# Substitutions in a nanobody against a putative nudix hydrolase from Brachyspira

Target, the Brachyspira putative nudix hydrolase: MAFSDNERMIFGKGVGCVVIKDGKVLLGRHNYGRGKGLLIIPGGFINEGELPAEAAEREVLEETNVKVKTKEIVSMRFTENDWYLMFRAEYISGEAKVNDSENSEVIWLDVEEALNKKDVPPLSKEAIKSCLKFINSENKYAMSIKEDYDASRELGSYAYYD

Starting nanobody (VHH), numbered sequentially along the chain: QVQLVETGGGLVQPGGSLRLSCAASGFTSSKGAAGWARQVPGKGLEWVSRISYKGSTIYQDSVKGRFTISRDNAKSTVYLQMNSLKPEDTAVYYCAKLEMAAGPPEILWGQGTQVTVSS

Predicted complex (target, then binder):
Amino acid sequence: MAFSDNERMIFGKGVGCVVIKDGKVLLGRHNYGRGKGLLIIPGGFINEGELPAEAAEREVLEETNVKVKTKEIVSMRFTENDWYLMFRAEYISGEAKVNDSENSEVIWLDVEEALNKKDVPPLSKEAIKSCLKFINSENKYAMSIKEDYDASRELGSYAYYD
Amino acid sequence: QVQLVETGGGLVQPGGSLRLSCAASGFTSSKGAAGWARQVPGKGLEWVSRISYKGSTIYQDSVKGRFTISRDNAKSTVYLQMNSLKPEDTAVYYCAKLEMAAGPPEILWGQGTQVTVSS
């Protein structure tokens, strides 16, 4: 059944964080939806008035009790229904634990184990791989926030990455 | 498989009111945008209204001022208050919710509820 020309009123802006600490990656086991039972990088949708990095940091804290600082955008996924930005994020503080009602488990999992684990879905594995490619590359190429970008042009709040 | 279930449809006279409710048959995330679409007889689906997780709303021009979308995130429920109903509002109304998925994201759809505005 086909929609009218204005059919895309619902669209998602998603973010997630690959957080690697001491060779382990932070994952949450979802207890809802099509991802129920799967270990997934922490993330969620951007709220009104948030920048992507703010949303990503908020989602990690809300889900896992871990405070992080986002660094680079290491990958992006686009579909007809959403955009999904994946950040590398650095651990700041907090003991990982289930911290919301949407996860049944929060763990630090060995990175190699995560990449081979059946219940880590492809999207999470690809995000981890993109993060490792950045970490292990000589050139260290990834999009980082441009701290000296002048935002005075009055387009609202935004962050610029290059 | 999770499905959305609409209630509150029915037959109402022009100028009347109905309140539609939308709940999930299983557990879903409360954090996605949600909305209502309708199937008008002889036409395709059209979006009626959208509400973000934080409550920001968008309405089709033909229903602005008459319809109000709302949500209760604690109950994972979405509502559509329809006032000043007109015969042209006659349609099957579908609830929709964006679900963040482990793979491709998807819009979850309900089965629909009939709204008939007729004297």
């Amino acid at each position: 059944m086909a929609f009218s020309d204005n059919e895309r009123m619902i669209f998602g802006k998603g973010v997630g964080c690959v957080v690697i600490k001491d060779g382990k990656v932070l994952l949450g086991r979802h207890n809802y939806g099509r991802g129920k039972g799967l270990l997934i990088i922490p993330g969620g949708f951007i709220n009104e008035g948030e920048l992507p990095a703010e949303a990503a940091e908020r989602e990690v804290l809300e889900e896992t009790n871990v405070k992080v600082k986002t660094k680079e955008i290491v990958s992006m996924r686009f579909t007809e229904n959403d955009w999904y930005l994946m950040f590398r994020a650095e651990y700041i503080s907090g003991e990982a634990k289930v911290n919301d009602s949407e996860n049944s488990e929060v763990i630090w999992l060995d990175v190699e184990e995560a990449l081979n684990k059946k219940d880590v879905p492809p999207l999470s594995k690809e995000a981890i791989k993109s993060c490792l490619k950045f970490i292990n590359s000589e050139n260290k190429y990834a999009m980082s926030i441009k701290e000296d970008y002048d935002a005075s042009r009055e387009l609202g709040s935004y962050a610029y990455y290059d | 498989q999770v499905q959305l279930v609409e209630t509150g449809g029915g037959l109402v006279q022009p100028g009347g009111s109905l309140r539609l409710s939308c709940a999930a048959s299983g557990f879903t995330s409360s954090k996605g945008a949600a909305g209502w679409a309708r199937q008008v007889p002889g036409k395709g689906l059209e979006w009626v209204s959208r509400i973000s997780y934080k409550g920001s709303t968008i309405y089709q021009d033909s229903v602005k001022g008459r319809f109000t979308i709302s949500r209760d995130n604690a109950k994972s429920t979405v509502y559509l208050q329809m006032n000043s109903l007109k015969p042209e509002d006659t349609a099957v109304y579908y609830c929709a919710k964006l679900e963040m998925a482990a793979g491709p994201p998807e819009i979850l759809w309900g089965q629909g509820t009939q709204v008939t505005v007729s004297s």

All structures and effects were determined by computation rather than by experiment.

## K31T/I107Q

With K31T/I107Q, binding was expected to decrease relative to the starting nanobody, the initial reference. K31 in CDR1 had formed salt bridges with target E59 and E62, whereas I107 in CDR3 had only grazed target I10 and N81. The candidate could not be placed reliably on the target. Losing the positive charge was a plausible cause, although the two substitutions could not be separated.

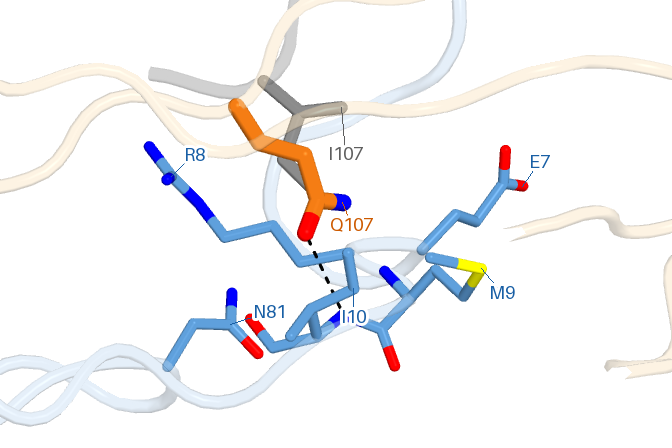
I107Q near target I10 and N81, with the old side chain in gray, the new one in orange and target residues in blue. Here and below, any dashes link polar atoms that lie close in one sampled model; the description keeps to bonds found in a majority of the models.

## M100L/P105F

According to the model, M100L/P105F probably raised affinity. In CDR3, leucine at 100 kept methionine's contacts with target G44 and F45 and added Y32. Binder P105 had rested against target D82 alone; phenylalanine also reached G12, G14, F45 and Y84, and its backbone hydrogen-bonded to D82. A flat ring plausibly suited this surface of glycines and aromatics, though neither substitution was tested alone. The candidate became the reference.

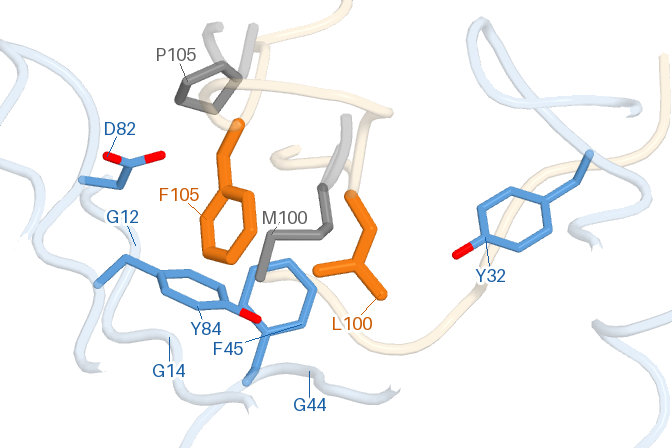
M100L and P105F among target G12, G14, Y32, G44, F45, D82 and Y84.

## L100I/A102I

In short, L100I/A102I was predicted to bind less well than the reference. Isoleucine at CDR3 position 100 retained target F45 but lost Y32 and G44, perhaps because branching next to the backbone fitted poorly there. Binder residue 102 exchanged target P121 for L38, and framework W47 lost target N6 and R8 while gaining E7.

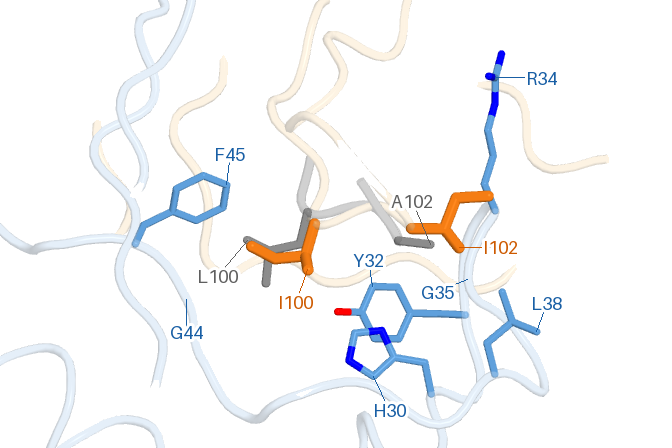
L100I and A102I beside target Y32, L38, G44 and F45.

## A33M/A34M

The prediction classified A33M/A34M as strongly affinity-reducing. Both CDR1 alanines had lain just within reach of target I10, and no dependable complex was obtained with the methionines. Two long side chains may have crowded the interface or disturbed the nanobody's own packing.

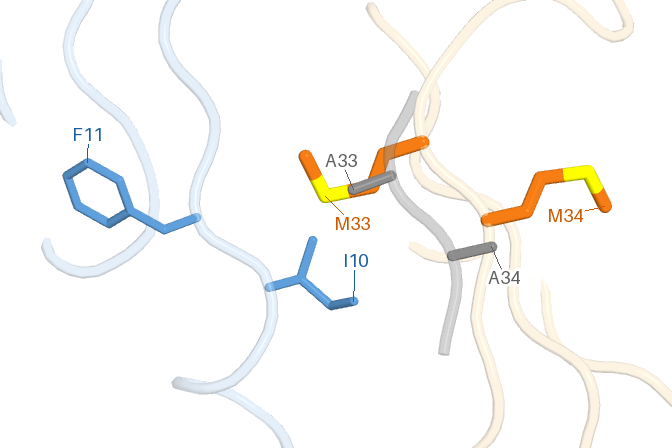
A33M and A34M near target I10 and F11.

## K54S/E99H/F105N

For K54S/E99H/F105N, binding was expected to fall far below that of the reference. K54 in CDR2 had contacted target N47, E99 in CDR3 had lain against target Y32, and binder F105 had covered the patch around target F45 and Y84. The new binding mode was uncertain. A small polar asparagine seemed a poor replacement for the ring, but the other substitutions may have contributed.

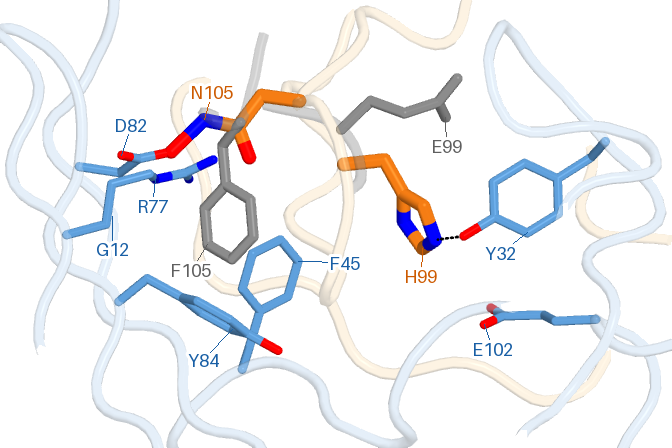
E99H and F105N with target Y32, F45, D82 and Y84.

## K54G/I107Y

The model indicated that K54G/I107Y probably lowered affinity sharply. In the reference, binder K54 met target N47, and binder I107 sat against target I10 and N81. With no trustworthy structure for the candidate, the causes remained conjectural: tyrosine may have been too bulky, or glycine may have loosened CDR2.

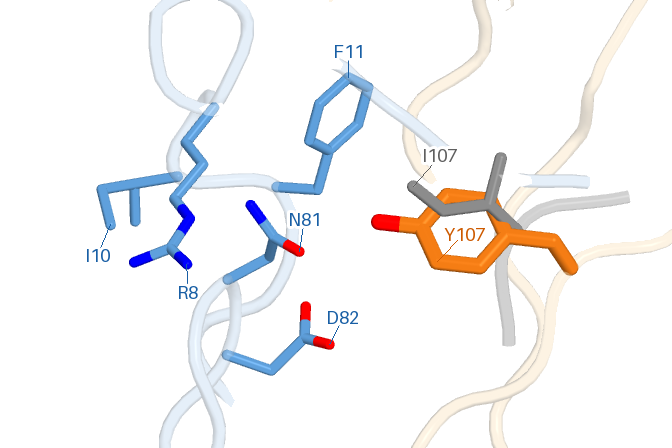
I107Y beside target R8, I10, F11, N81 and D82.

## F27D/K54Q/I107V

In brief, the prediction for F27D/K54Q/I107V was little change in binding. In CDR1, aspartate kept phenylalanine's contact with target Y32, adding a backbone hydrogen bond with G33 and a salt bridge with K36. Binder Q54 gained a hydrogen bond to target N47. However, the shorter V107 only skimmed target I10 and N81, and framework L45 lost a hydrogen bond to target S4. Gains and losses may have cancelled, and the reference was retained.

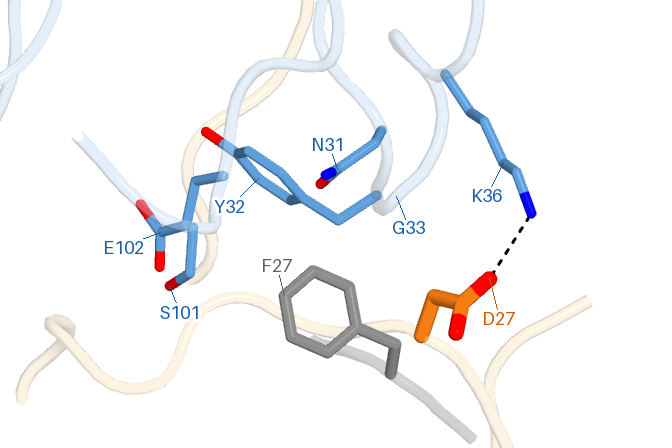
F27D with target Y32, G33 and K36.

## G32I/E99I

The G32I/E99I candidate was computationally classed as severely affinity-reducing. G32 in CDR1 had brushed target F45, and binder E99 had contacted target Y32; the isoleucines could not be located with confidence. Position 32 may have lacked room for a branched side chain. Alternatively, the glutamate mattered, since both of its replacements accompanied large predicted losses.

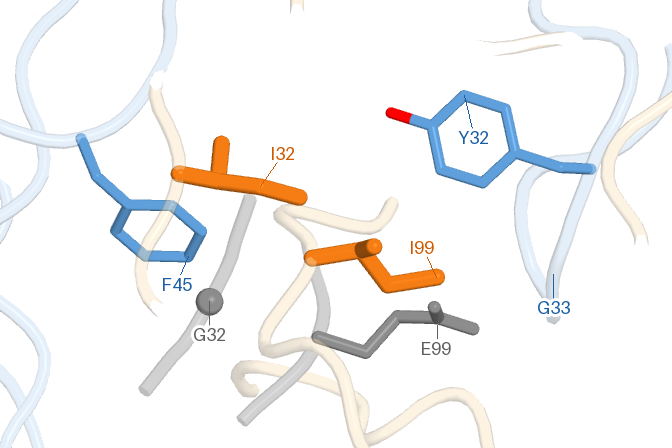
G32I and E99I near target Y32, G33 and F45.

## I58L/P104L

Once I58L/P104L was introduced, binding was expected to increase over the reference. L58 in CDR2 contacted target M9 as isoleucine had, while L104 in CDR3 kept target L123 and gave up T79. Nearby, binder L100 traded packing against target Y32 for a backbone hydrogen bond to it and reached Y84. Binder S29 gained packing with target E102, whereas binder A102 and F105 lost target P121 and G14, respectively. Removing the proline may have let CDR3 settle differently, but these mixed changes did not clearly explain the gain. Both substitutions entered the reference.

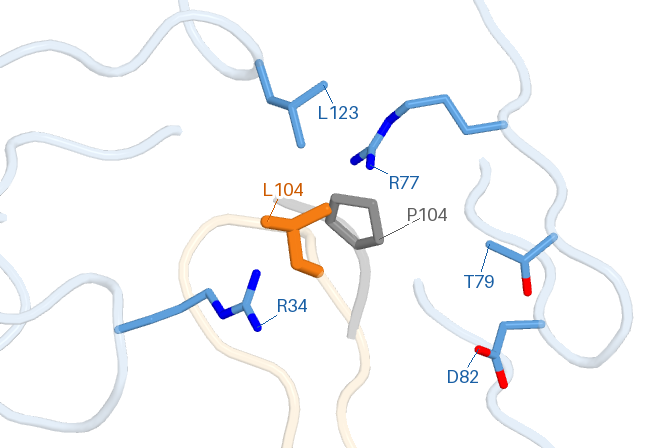
P104L beside target T79 and L123.

## G55H/A96L/A102I

As modelled, G55H/A96L/A102I probably weakened affinity. In CDR2, G55 had lightly touched target E48, and histidine found no consistent partner. In CDR3, L96 remained peripheral to target I10, while I102 kept target I40 and added P121. Framework A37 gained target F3, but framework W47 lost its hydrogen bond to target N6. Both candidates containing A102I lost that bond and fared worse, which cast suspicion on the substitution without isolating it.

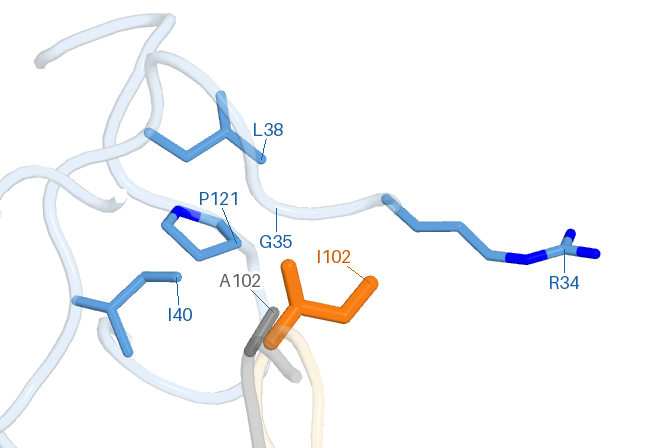
A102I near target L38, I40 and P121.

## A33P/K54L/I107L

Put briefly, A33P/K54L/I107L was predicted to bind better. In CDR1, proline met target F45 where alanine had met I10. In CDR2, L54 retained target N47 and added E48, to which binder S56 gained a backbone hydrogen bond. L107 preserved the CDR3 contact with target I10. The compact proline ring may have suited the aromatic surface, and leucine may have seated CDR2 more closely. All three substitutions were kept in the new reference.

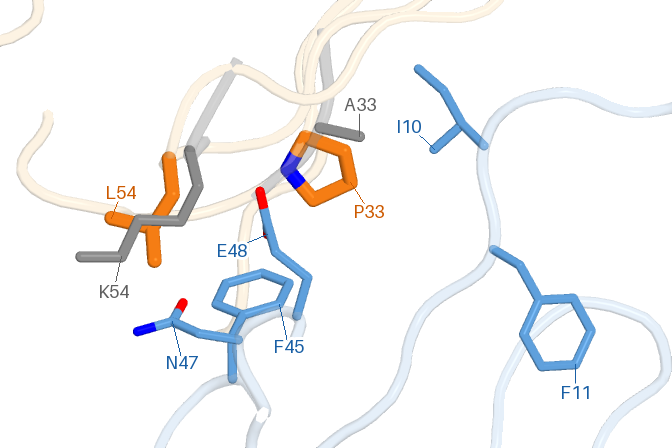
A33P and K54L with target I10, F45, N47 and E48.

## G35I/S56Y/A101W

The predicted classification of G35I/S56Y/A101W was affinity-reducing. I35 in CDR1 pressed against target F3 and I10, and W101 in CDR3 against target Y32, G33 and R34, where the smaller residues had made only faint contact. Yet Y56 in CDR2 lost the backbone hydrogen bond to target E48, and framework L45 and W47 lost theirs to target A2 and N6. The added bulk may have displaced the nanobody enough to outweigh the extra packing.

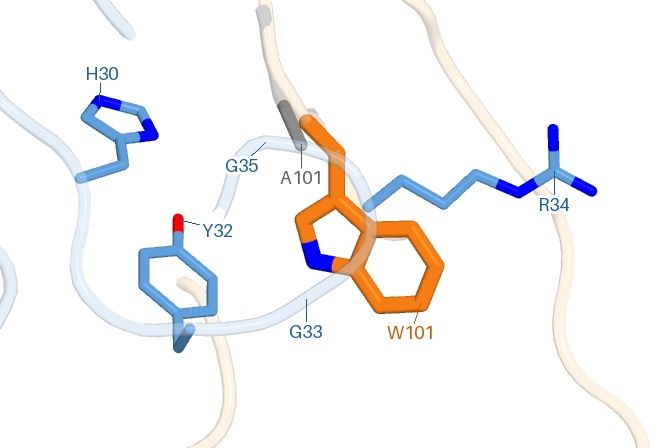
A101W beside target Y32, G33 and R34.

## G103D/E106D

With G103D/E106D, binding was expected to stay level with the reference. In CDR3, D103 retained the backbone hydrogen bond to target R77, adding hydrogen bonds to Y84 and S124 and packing with Y84 and L123. Binder D106 kept the salt bridge to target R34 but lost glutamate's packing against it. That loss, or the cost of partly burying a charge, may have offset the gains. Neither substitution was adopted.

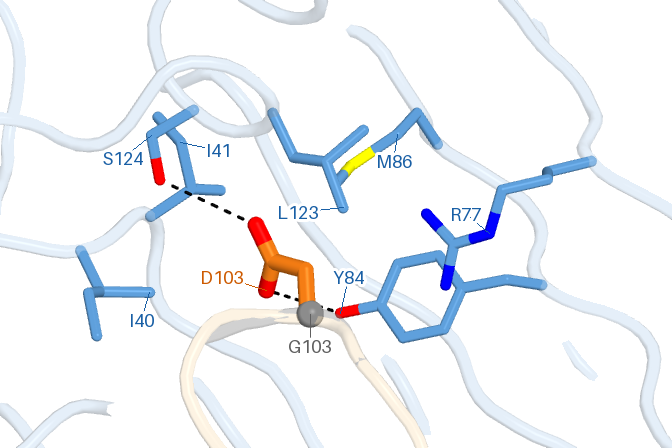
G103D among target R77, Y84, L123 and S124.

## T28V/S30L

According to the model, T28V/S30L probably left affinity unaltered. CDR1 position 28 had no persistent target contact before or after, and leucine at 30 lost only serine's glancing contacts with target F45 and E102. Both positions appeared peripheral. A backbone hydrogen bond was gained at target S4 and another lost at target E48, and the reference stood.

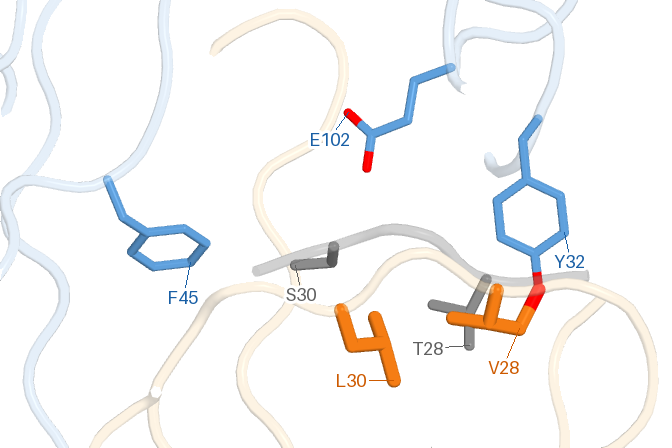
T28V and S30L with target Y32, F45 and E102.

## S30P/S56G

In summary, no appreciable change in binding was predicted for S30P/S56G. Proline, like serine, left CDR1 position 30 at the fringe of target E102. In CDR2, glycine lost serine's packing against target E48 but preserved the backbone hydrogen bond, suggesting that the main chain mattered more at 56. The candidate was not kept.

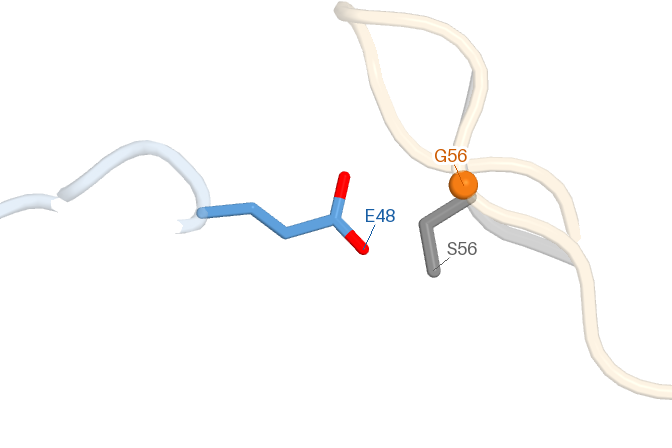
S56G next to target E48.

## S30P/A101V

The computation classed S30P/A101V as affinity-neutral. Binder P30 again only grazed target E102. In CDR3, valine extended alanine's faint contacts with target R34 and G35 to H30 and Y32, apparently too loosely to matter. Although binder K31 gained a salt bridge with target E59, the reference remained unchanged.

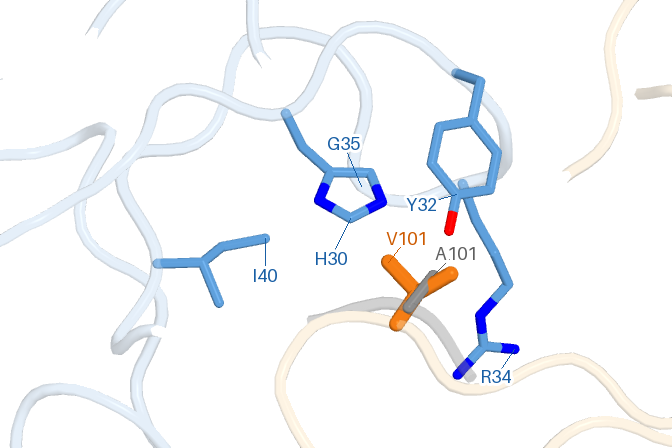
A101V near target H30, Y32, R34 and G35.

## The resulting design and the target's preferences

The best design carried A33P/K54L/I58L/M100L/P104L/P105F/I107L. It was predicted to bind far better than the starting nanobody, with a confidently modelled interface.

Final sequence: QVQLVETGGGLVQPGGSLRLSCAASGFTSSKGPAGWARQVPGKGLEWVSRISYLGSTLYQDSVKGRFTISRDNAKSTVYLQMNSLKPEDTAVYYCAKLELAAGLFELLWGQGTQVTVSS

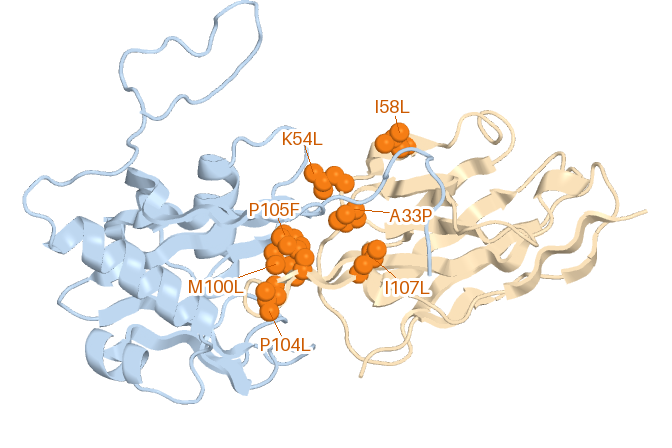
The whole final complex, with the target in pale blue, the binder in pale orange and side chains differing from the start as orange spheres.

The predictions favored a largely hydrophobic CDR3: leucine at 100 and phenylalanine at 105 against target F45 and Y84, leucine at 104 against target L123, and leucines at 98 and 107 against target I10. Compact proline at 33 and leucine at 54 extended the packing. Because substitutions came in groups, these individual preferences remained inferences.

Around this core, favored designs retained salt bridges from binder K31 to target E62 and from an acidic residue at 106 to target R34, together with hydrogen bonds from binder S52 and the backbone of residue 56 to target E48. The hydrophobic framework residues L45, W47 and W109 held the target's N-terminal segment around F3.

The predictions argued against removing binder K31, E99 or F105, placing isoleucine at 100 or 102, or introducing glutamine or tyrosine at 107. Large side chains at binder positions 32 to 35, 55, 56, 96 and 101 likewise appeared only in poorer candidates, whereas 28 and 30 tolerated change. Additional packing was not favored when it came at the expense of backbone hydrogen bonds.